Researcher: The target is a winged helix-turn-helix domain-containing protein from Salinarchaeum, possibly just one domain of it.

Target sequence: MKSRHTEFHEIKTVLKEADEPMTAREILDQIESESFDSSHQIATILGTRAQYGDVDVIRERPYQYQI

Starting minibinder: SNDEGMSITEVYKKHINELPDELAEQVGPLFGAVVGGDLEKLSIERLTQLLRDLAEAYRELVKKYGANHPIAKLVERMYREVRKELIKKLAQQ

Predicted structure:
Amino acid sequence: MKSRHTEFHEIKTVLKEADEPMTAREILDQIESESFDSSHQIATILGTRAQYGDVDVIRERPYQYQI
Amino acid sequence: SNDEGMSITEVYKKHINELPDELAEQVGPLFGAVVGGDLEKLSIERLTQLLRDLAEAYRELVKKYGANHPIAKLVERMYREVRKELIKKLAQQ
Repeated sequence: MKSRHTEFHEIKTVLKEADEPMTAREILDQIESESFDSSHQIATILGTRAQYGDVDVIRERPYQYQI
Repeated sequence: SNDEGMSITEVYKKHINELPDELAEQVGPLFGAVVGGDLEKLSIERLTQLLRDLAEAYRELVKKYGANHPIAKLVERMYREVRKELIKKLAQQ
């Protein structure tokens, strides 16, 4: 089952292993599943979760994300 | 195109792939914050930052595509929704 919680878990796994903030494109490139078709899908999920404090946003161009 | 009556989500899904990745990655998180978040729960500081981000995205979209592009109109619409909430929250101080 592919829910928003499951999708965030995949993204969070990638971010937990990272030593530096990552762009949505970099996160997409590290995802091993075929859950995502595009970097903006990942960015949308992260934009939502950032409002709940679950991920930090670094407003570089492009945006970077970290836990 | 005729997007009359469409929700923010429907417009986004219909048109977001018309943008290059760089702009889609700028707009996507703002769309997520507006439709996936609970705007009523955001602090004044978070609402203000969201407005700044929406304004920046709007300027970039208008520069590249003009104000009539569906995603430019969508960002303007999201800006207005967030601004309404900020004004409401400031009135409650």

How does the binder sit?

Modeller: Its second helix lies along the target's helical stretch from S39 to Q51. Its first helix reaches target H40 and T44, while binder D21, D53 and E60 form salt bridges with target R25, R59 and R61, respectively. These structures and all the binding outcomes are computed, with nothing measured. The reference is the best design so far, initially this one.

Researcher: What does D21N/D53N/E60H do?

Modeller: Computed binding goes down sharply. All three acids lose their salt bridges. Binder N53 still rests against target R59, but N21 and H60 only graze their arginines. Lost charge pairing is the likely cause, though no single mutation can be blamed.

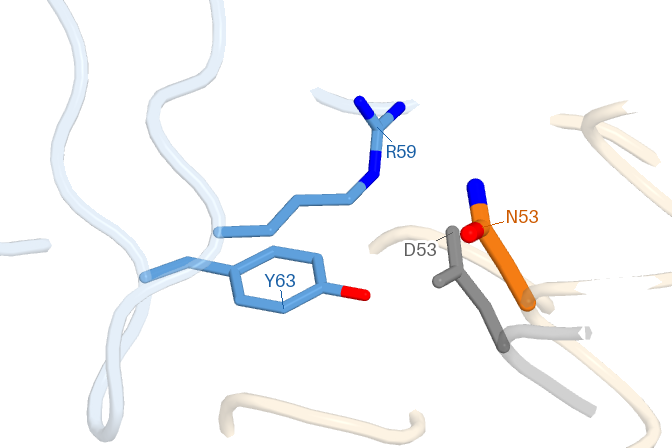
D53N beside target R59 and Y63, with the old side chain gray, the new one orange and target residues blue. The close-ups each come from a single predicted structure, whose polar contacts are dashed; the text follows the consensus of the predictions, so the two can differ.

Researcher: And F31L/G32Y/E60D?

Modeller: It is far inferior by the score. In the binder's second helix, L31 loses phenylalanine's contact with target T44, and Y32 puts a ring against T44 and T48, where glycine's backbone hydrogen-bonded to T48. Binder D60 keeps the salt bridge, so I suspect the changes at 31 and 32.

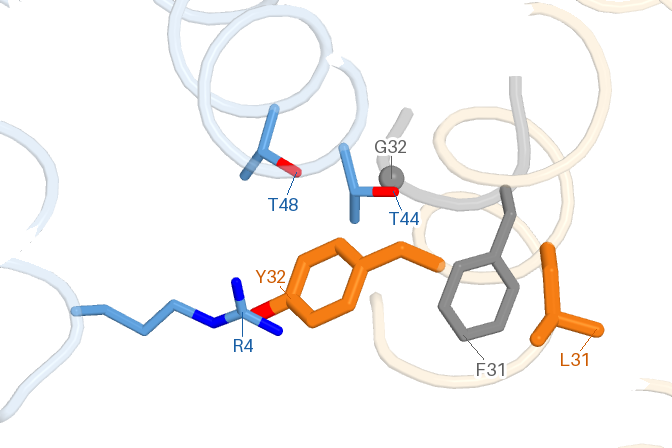
G32Y and F31L with target R4, T44 and T48.

Researcher: How does Y12L/G36Y/E56Q fare?

Modeller: Predicted affinity falls a long way. Leucine cannot make binder Y12's hydrogen bonds to target H40 and T44, and neutral Q56 gives up a salt bridge to target R61. Binder Y36 leans on target R4, T44 and T48, but that added contact brings no net benefit.

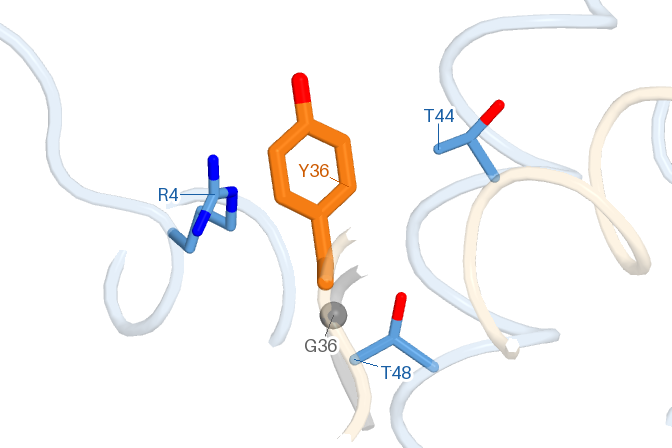
G36Y with target R4, T44 and T48.

Researcher: What about A24D/F31L?

Modeller: Predicted binding is greatly reduced, and the binder can't be placed reliably. In the reference, binder A24 sits against target H40 and binder F31 against T44. A charge in alanine's place, the missing ring, or both could be responsible.

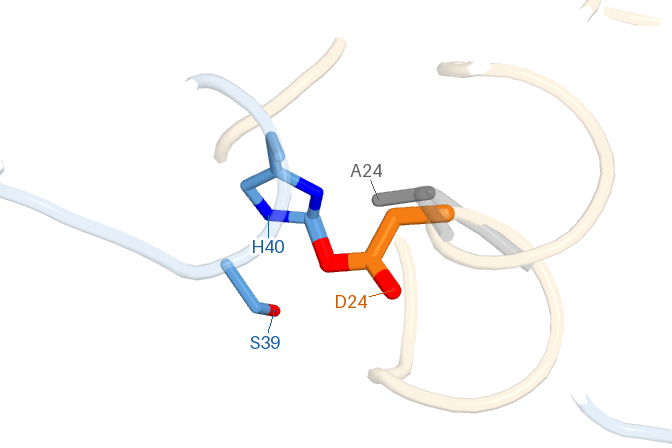
Binder A24D with target S39 and H40.

Researcher: Next is D21L/L42F.

Modeller: Computed binding goes down. Binder L21 touches target R25 but cannot pair with its charge, and binder E25 slips off target A24. In the binder's loop, F42 meets target Q51 as leucine did. The lost salt bridge seems the likelier cost.

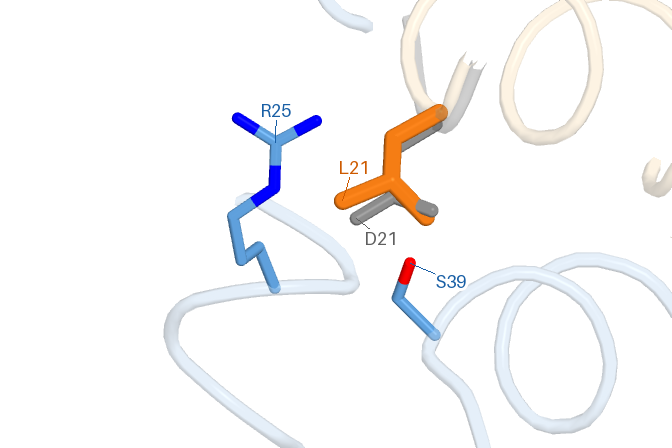
D21L with target R25 and S39.

Researcher: What happens with R46E/E56D?

Modeller: Predicted binding is essentially unchanged, and the reference stays. Both lie in the binder's third helix. R46 only brushed target A50 and Q51, and E46 makes no lasting contact. The shorter D56 loses the bridge to target R61, which suggests that bridge is dispensable, perhaps because binder E60 also pairs there.

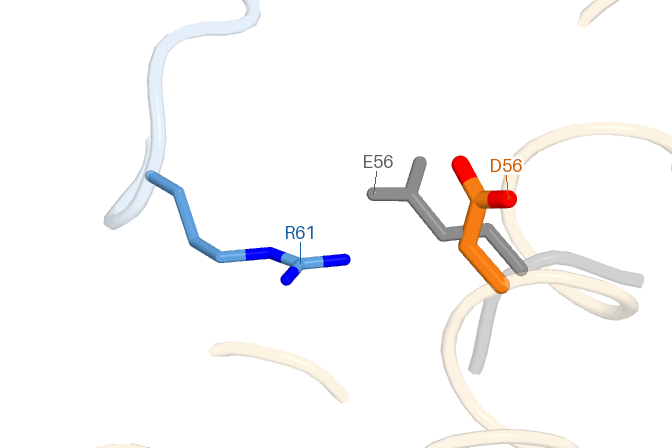
E56D beside target R61.

Researcher: And E25D/G32D?

Modeller: Predicted affinity falls steeply, with no trustworthy docking to inspect. Binder E25 had touched target A24 and hydrogen-bonded to S39. Aspartate may be too short for that, while at binder 32 it may crowd target T48.

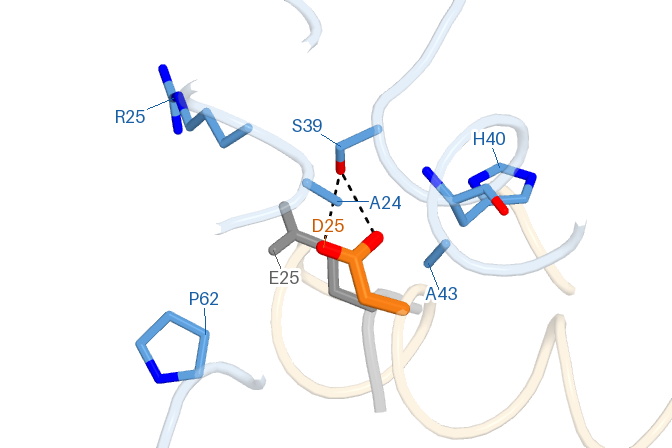
Binder E25D with target A24, R25, S39, H40, A43 and P62.

Researcher: What comes of I16V/G32D/R46F?

Modeller: By the score, it is much inferior. Binder V16 keeps the contact with target H40, and F46 settles against target Q51. Binder D32 even forms a salt bridge with target R4 and a hydrogen bond to T48. Yet binder Y12 and G28 lose their hydrogen bonds, suggesting that a side chain at 32 displaces the helix.

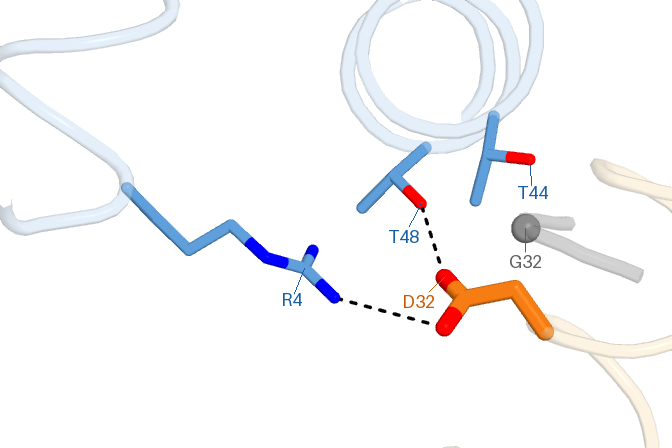
G32D with target R4, T44 and T48.

Researcher: How about A24K/G32S/E56D?

Modeller: Computed binding goes down a great deal. Binder K24 still touches target H40, S32 hydrogen-bonds to target T48, and D56 holds the R61 bridge this time. But the binder's first helix loosens: I16 and N17 leave target H40, and Y12 loses its bond to T44. Either the long lysine or the serine could be shifting the fit.

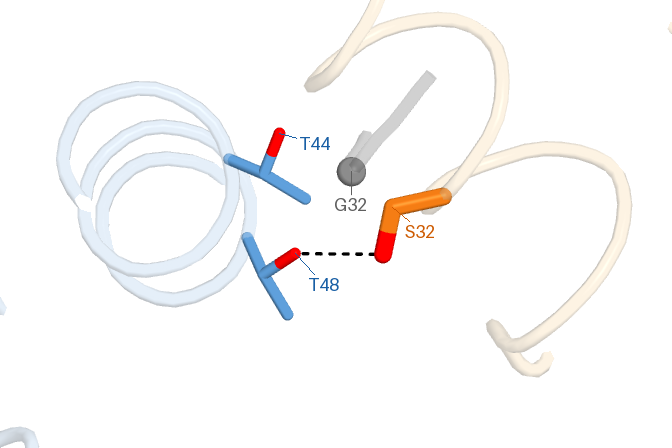
G32S with target T44 and T48.

Researcher: What does A33I/G36Q give?

Modeller: A large fall in predicted affinity. Binder A33 lay against target Q51, whereas the branched isoleucine meets G47. Binder Q36 only skims target R4, T44 and T48. This end of the second helix may have little room for larger side chains.

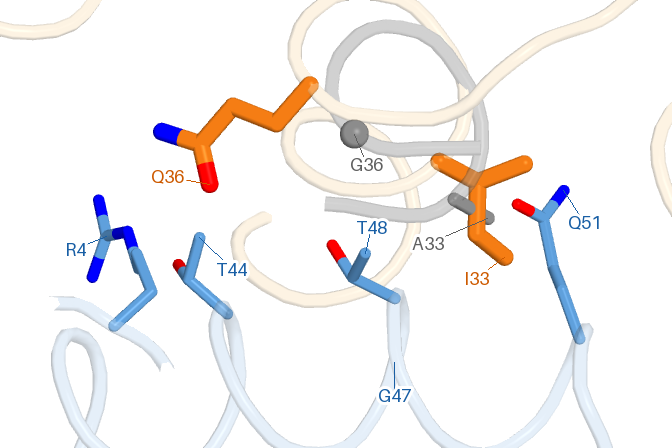
A33I and G36Q with target R4, T44, G47, T48 and Q51.

Researcher: And Y12F/N17D?

Modeller: Predicted binding is about the same, so neither is kept. Without its hydroxyl, binder F12 loses the hydrogen bonds to target H40 and T44, while binder D17 preserves asparagine's bond to H40. Tyrosine's bonds therefore look optional.

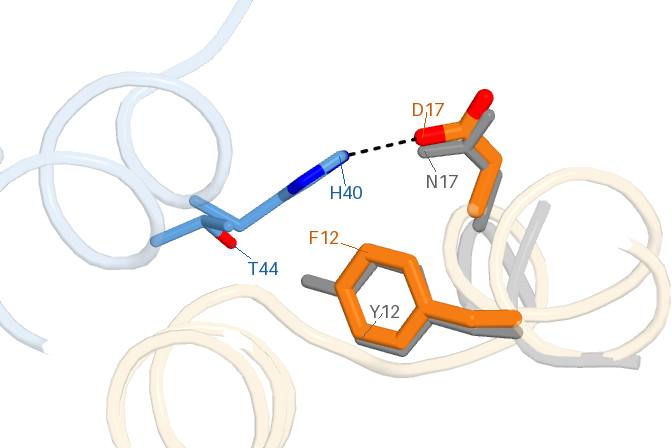
Y12F and N17D with target H40 and T44.

Researcher: Where does A24Y/E25L/A33N land?

Modeller: Computed binding goes down heavily, and the placement is too uncertain to read contacts from. Both binder alanines grow where they faced target H40 and Q51, and leucine cannot supply glutamate's hydrogen bond to target S39. Any of these might unseat the helix.

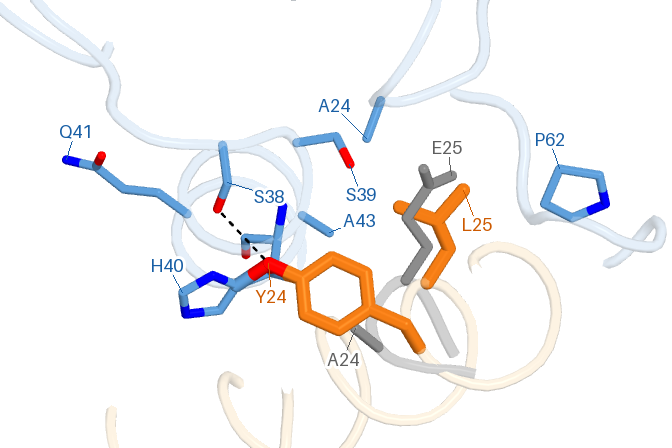
Binder E25L and A24Y with target A24, S38, S39, H40, Q41, A43 and P62.

Researcher: What about N17T/G28T/E56V?

Modeller: Predicted binding is improved, and this becomes the reference. Binder T28 nestles against target H40, A43 and T44, replacing glycine's backbone bond to T44. Binder E25 reaches target P62, binder L42 meets Y52, and binder R46 hydrogen-bonds to the backbone of Q51. The added contacts may outweigh the losses: binder T17 and A24 leave H40, Y12 loses its hydrogen bonds, and V56 cannot bridge to R61. The credit can't be divided among the mutations.

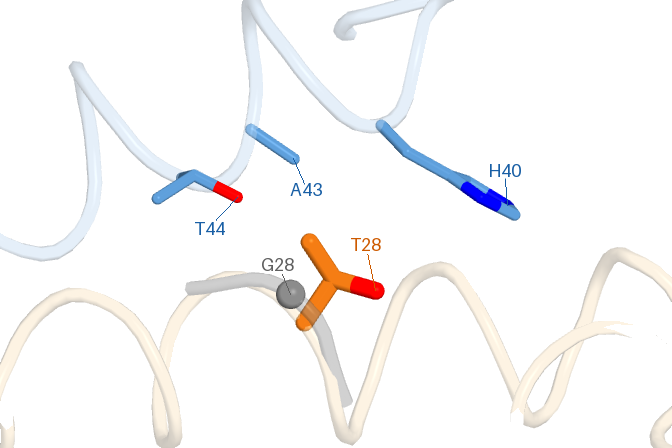
G28T with target H40, A43 and T44.

Researcher: On that reference, what does A33F/E60D do?

Modeller: Predicted affinity falls sharply, and no dependable arrangement emerges. Binder D60 kept its bridge to target R61 in an earlier round, so I suspect the bulky ring replacing alanine beside target Q51. That fits the rounds with isoleucine and asparagine at 33.

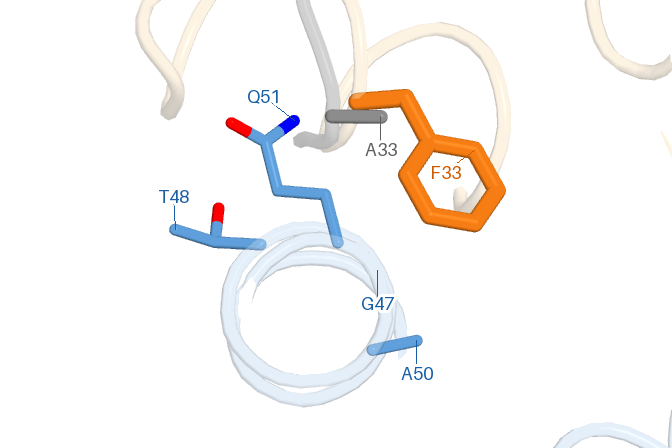
A33F with target G47, T48, A50 and Q51.

Researcher: And T28M/G37D/E60D?

Modeller: It is inferior by the score, by a wide margin, and the binder's position is uncertain. Methionine may be too long for threonine's place against target H40, A43 and T44. The binder also gains a charge in its loop near target T48 and Y52, and a shorter acid facing R61, so the cause stays open.

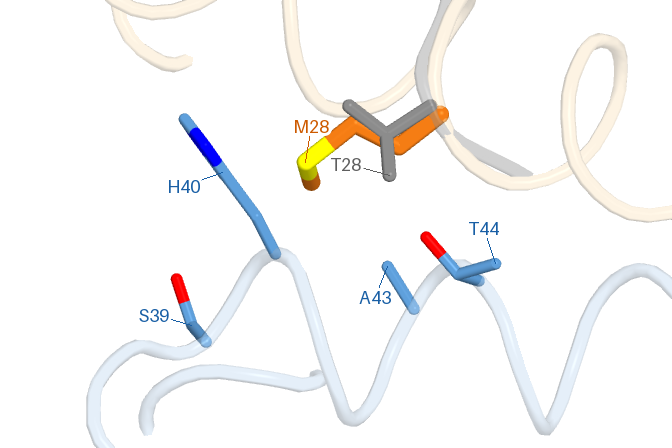
T28M, laid onto the earlier design's pose, with target S39, H40, A43 and T44.

Researcher: What happens with T28G/P29H?

Modeller: Computed binding goes up, making this the reference. Binder P29 touched target Y63; histidine spreads across A43, G47, V57, Y63 and Y65, and hydrogen-bonds to Y65. The restored binder G28 regains its backbone bond to target T44. Binder Y12 and A24 recover their contacts, though those to target P62 and Y52 go. A polar ring filling that largely hydrophobic patch plausibly explains the gain, but P29H never appears alone.

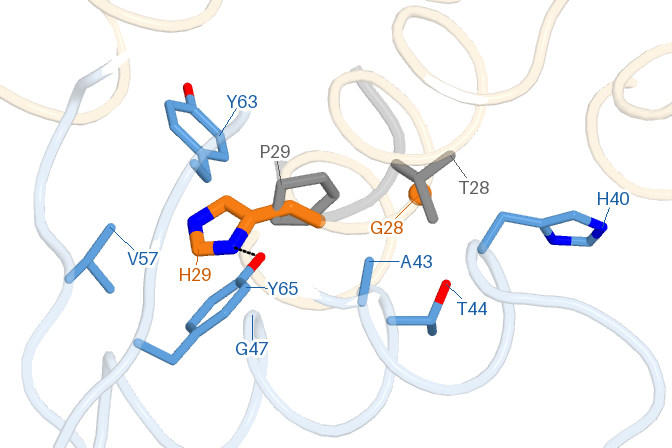
P29H and T28G with target H40, A43, T44, G47, V57, Y63 and Y65.

Researcher: Which design is best overall?

Modeller: That one, carrying N17T/P29H/E56V relative to the start. It is far superior to the start by the score, and its interface is predicted with confidence.

Final sequence: SNDEGMSITEVYKKHITELPDELAEQVGHLFGAVVGGDLEKLSIERLTQLLRDLAVAYRELVKKYGANHPIAKLVERMYREVRKELIKKLAQQ

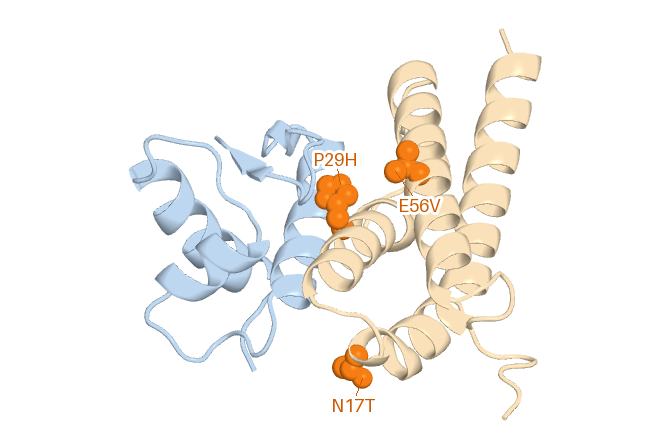
The final complex, with the target pale blue, the binder pale orange and side chains that differ from the start as orange spheres.

Researcher: So what does this target want from a binder?

Modeller: The predictions favor a helix lying close against target H40 through Q51, with small binder residues along the contact: alanine at 24 and 33, glycine at 32 and 36, and glycine or threonine at 28. Binder 29 has room for a ring, with histidine reaching target Y63 and Y65. They also favor keeping binder F31 against T44, E25 bonded to S39, and acids at binder 21, 53 and 60 facing the target's arginines.

The binder's acid at 56, hydroxyl at 12 and asparagine at 17 appear dispensable. Avoid enlarging binder 24, 32, 33 or 36, even for new contacts, and avoid stripping the acids at 21, 53 and 60. Since mutations always came in groups, each of these preferences is an inference.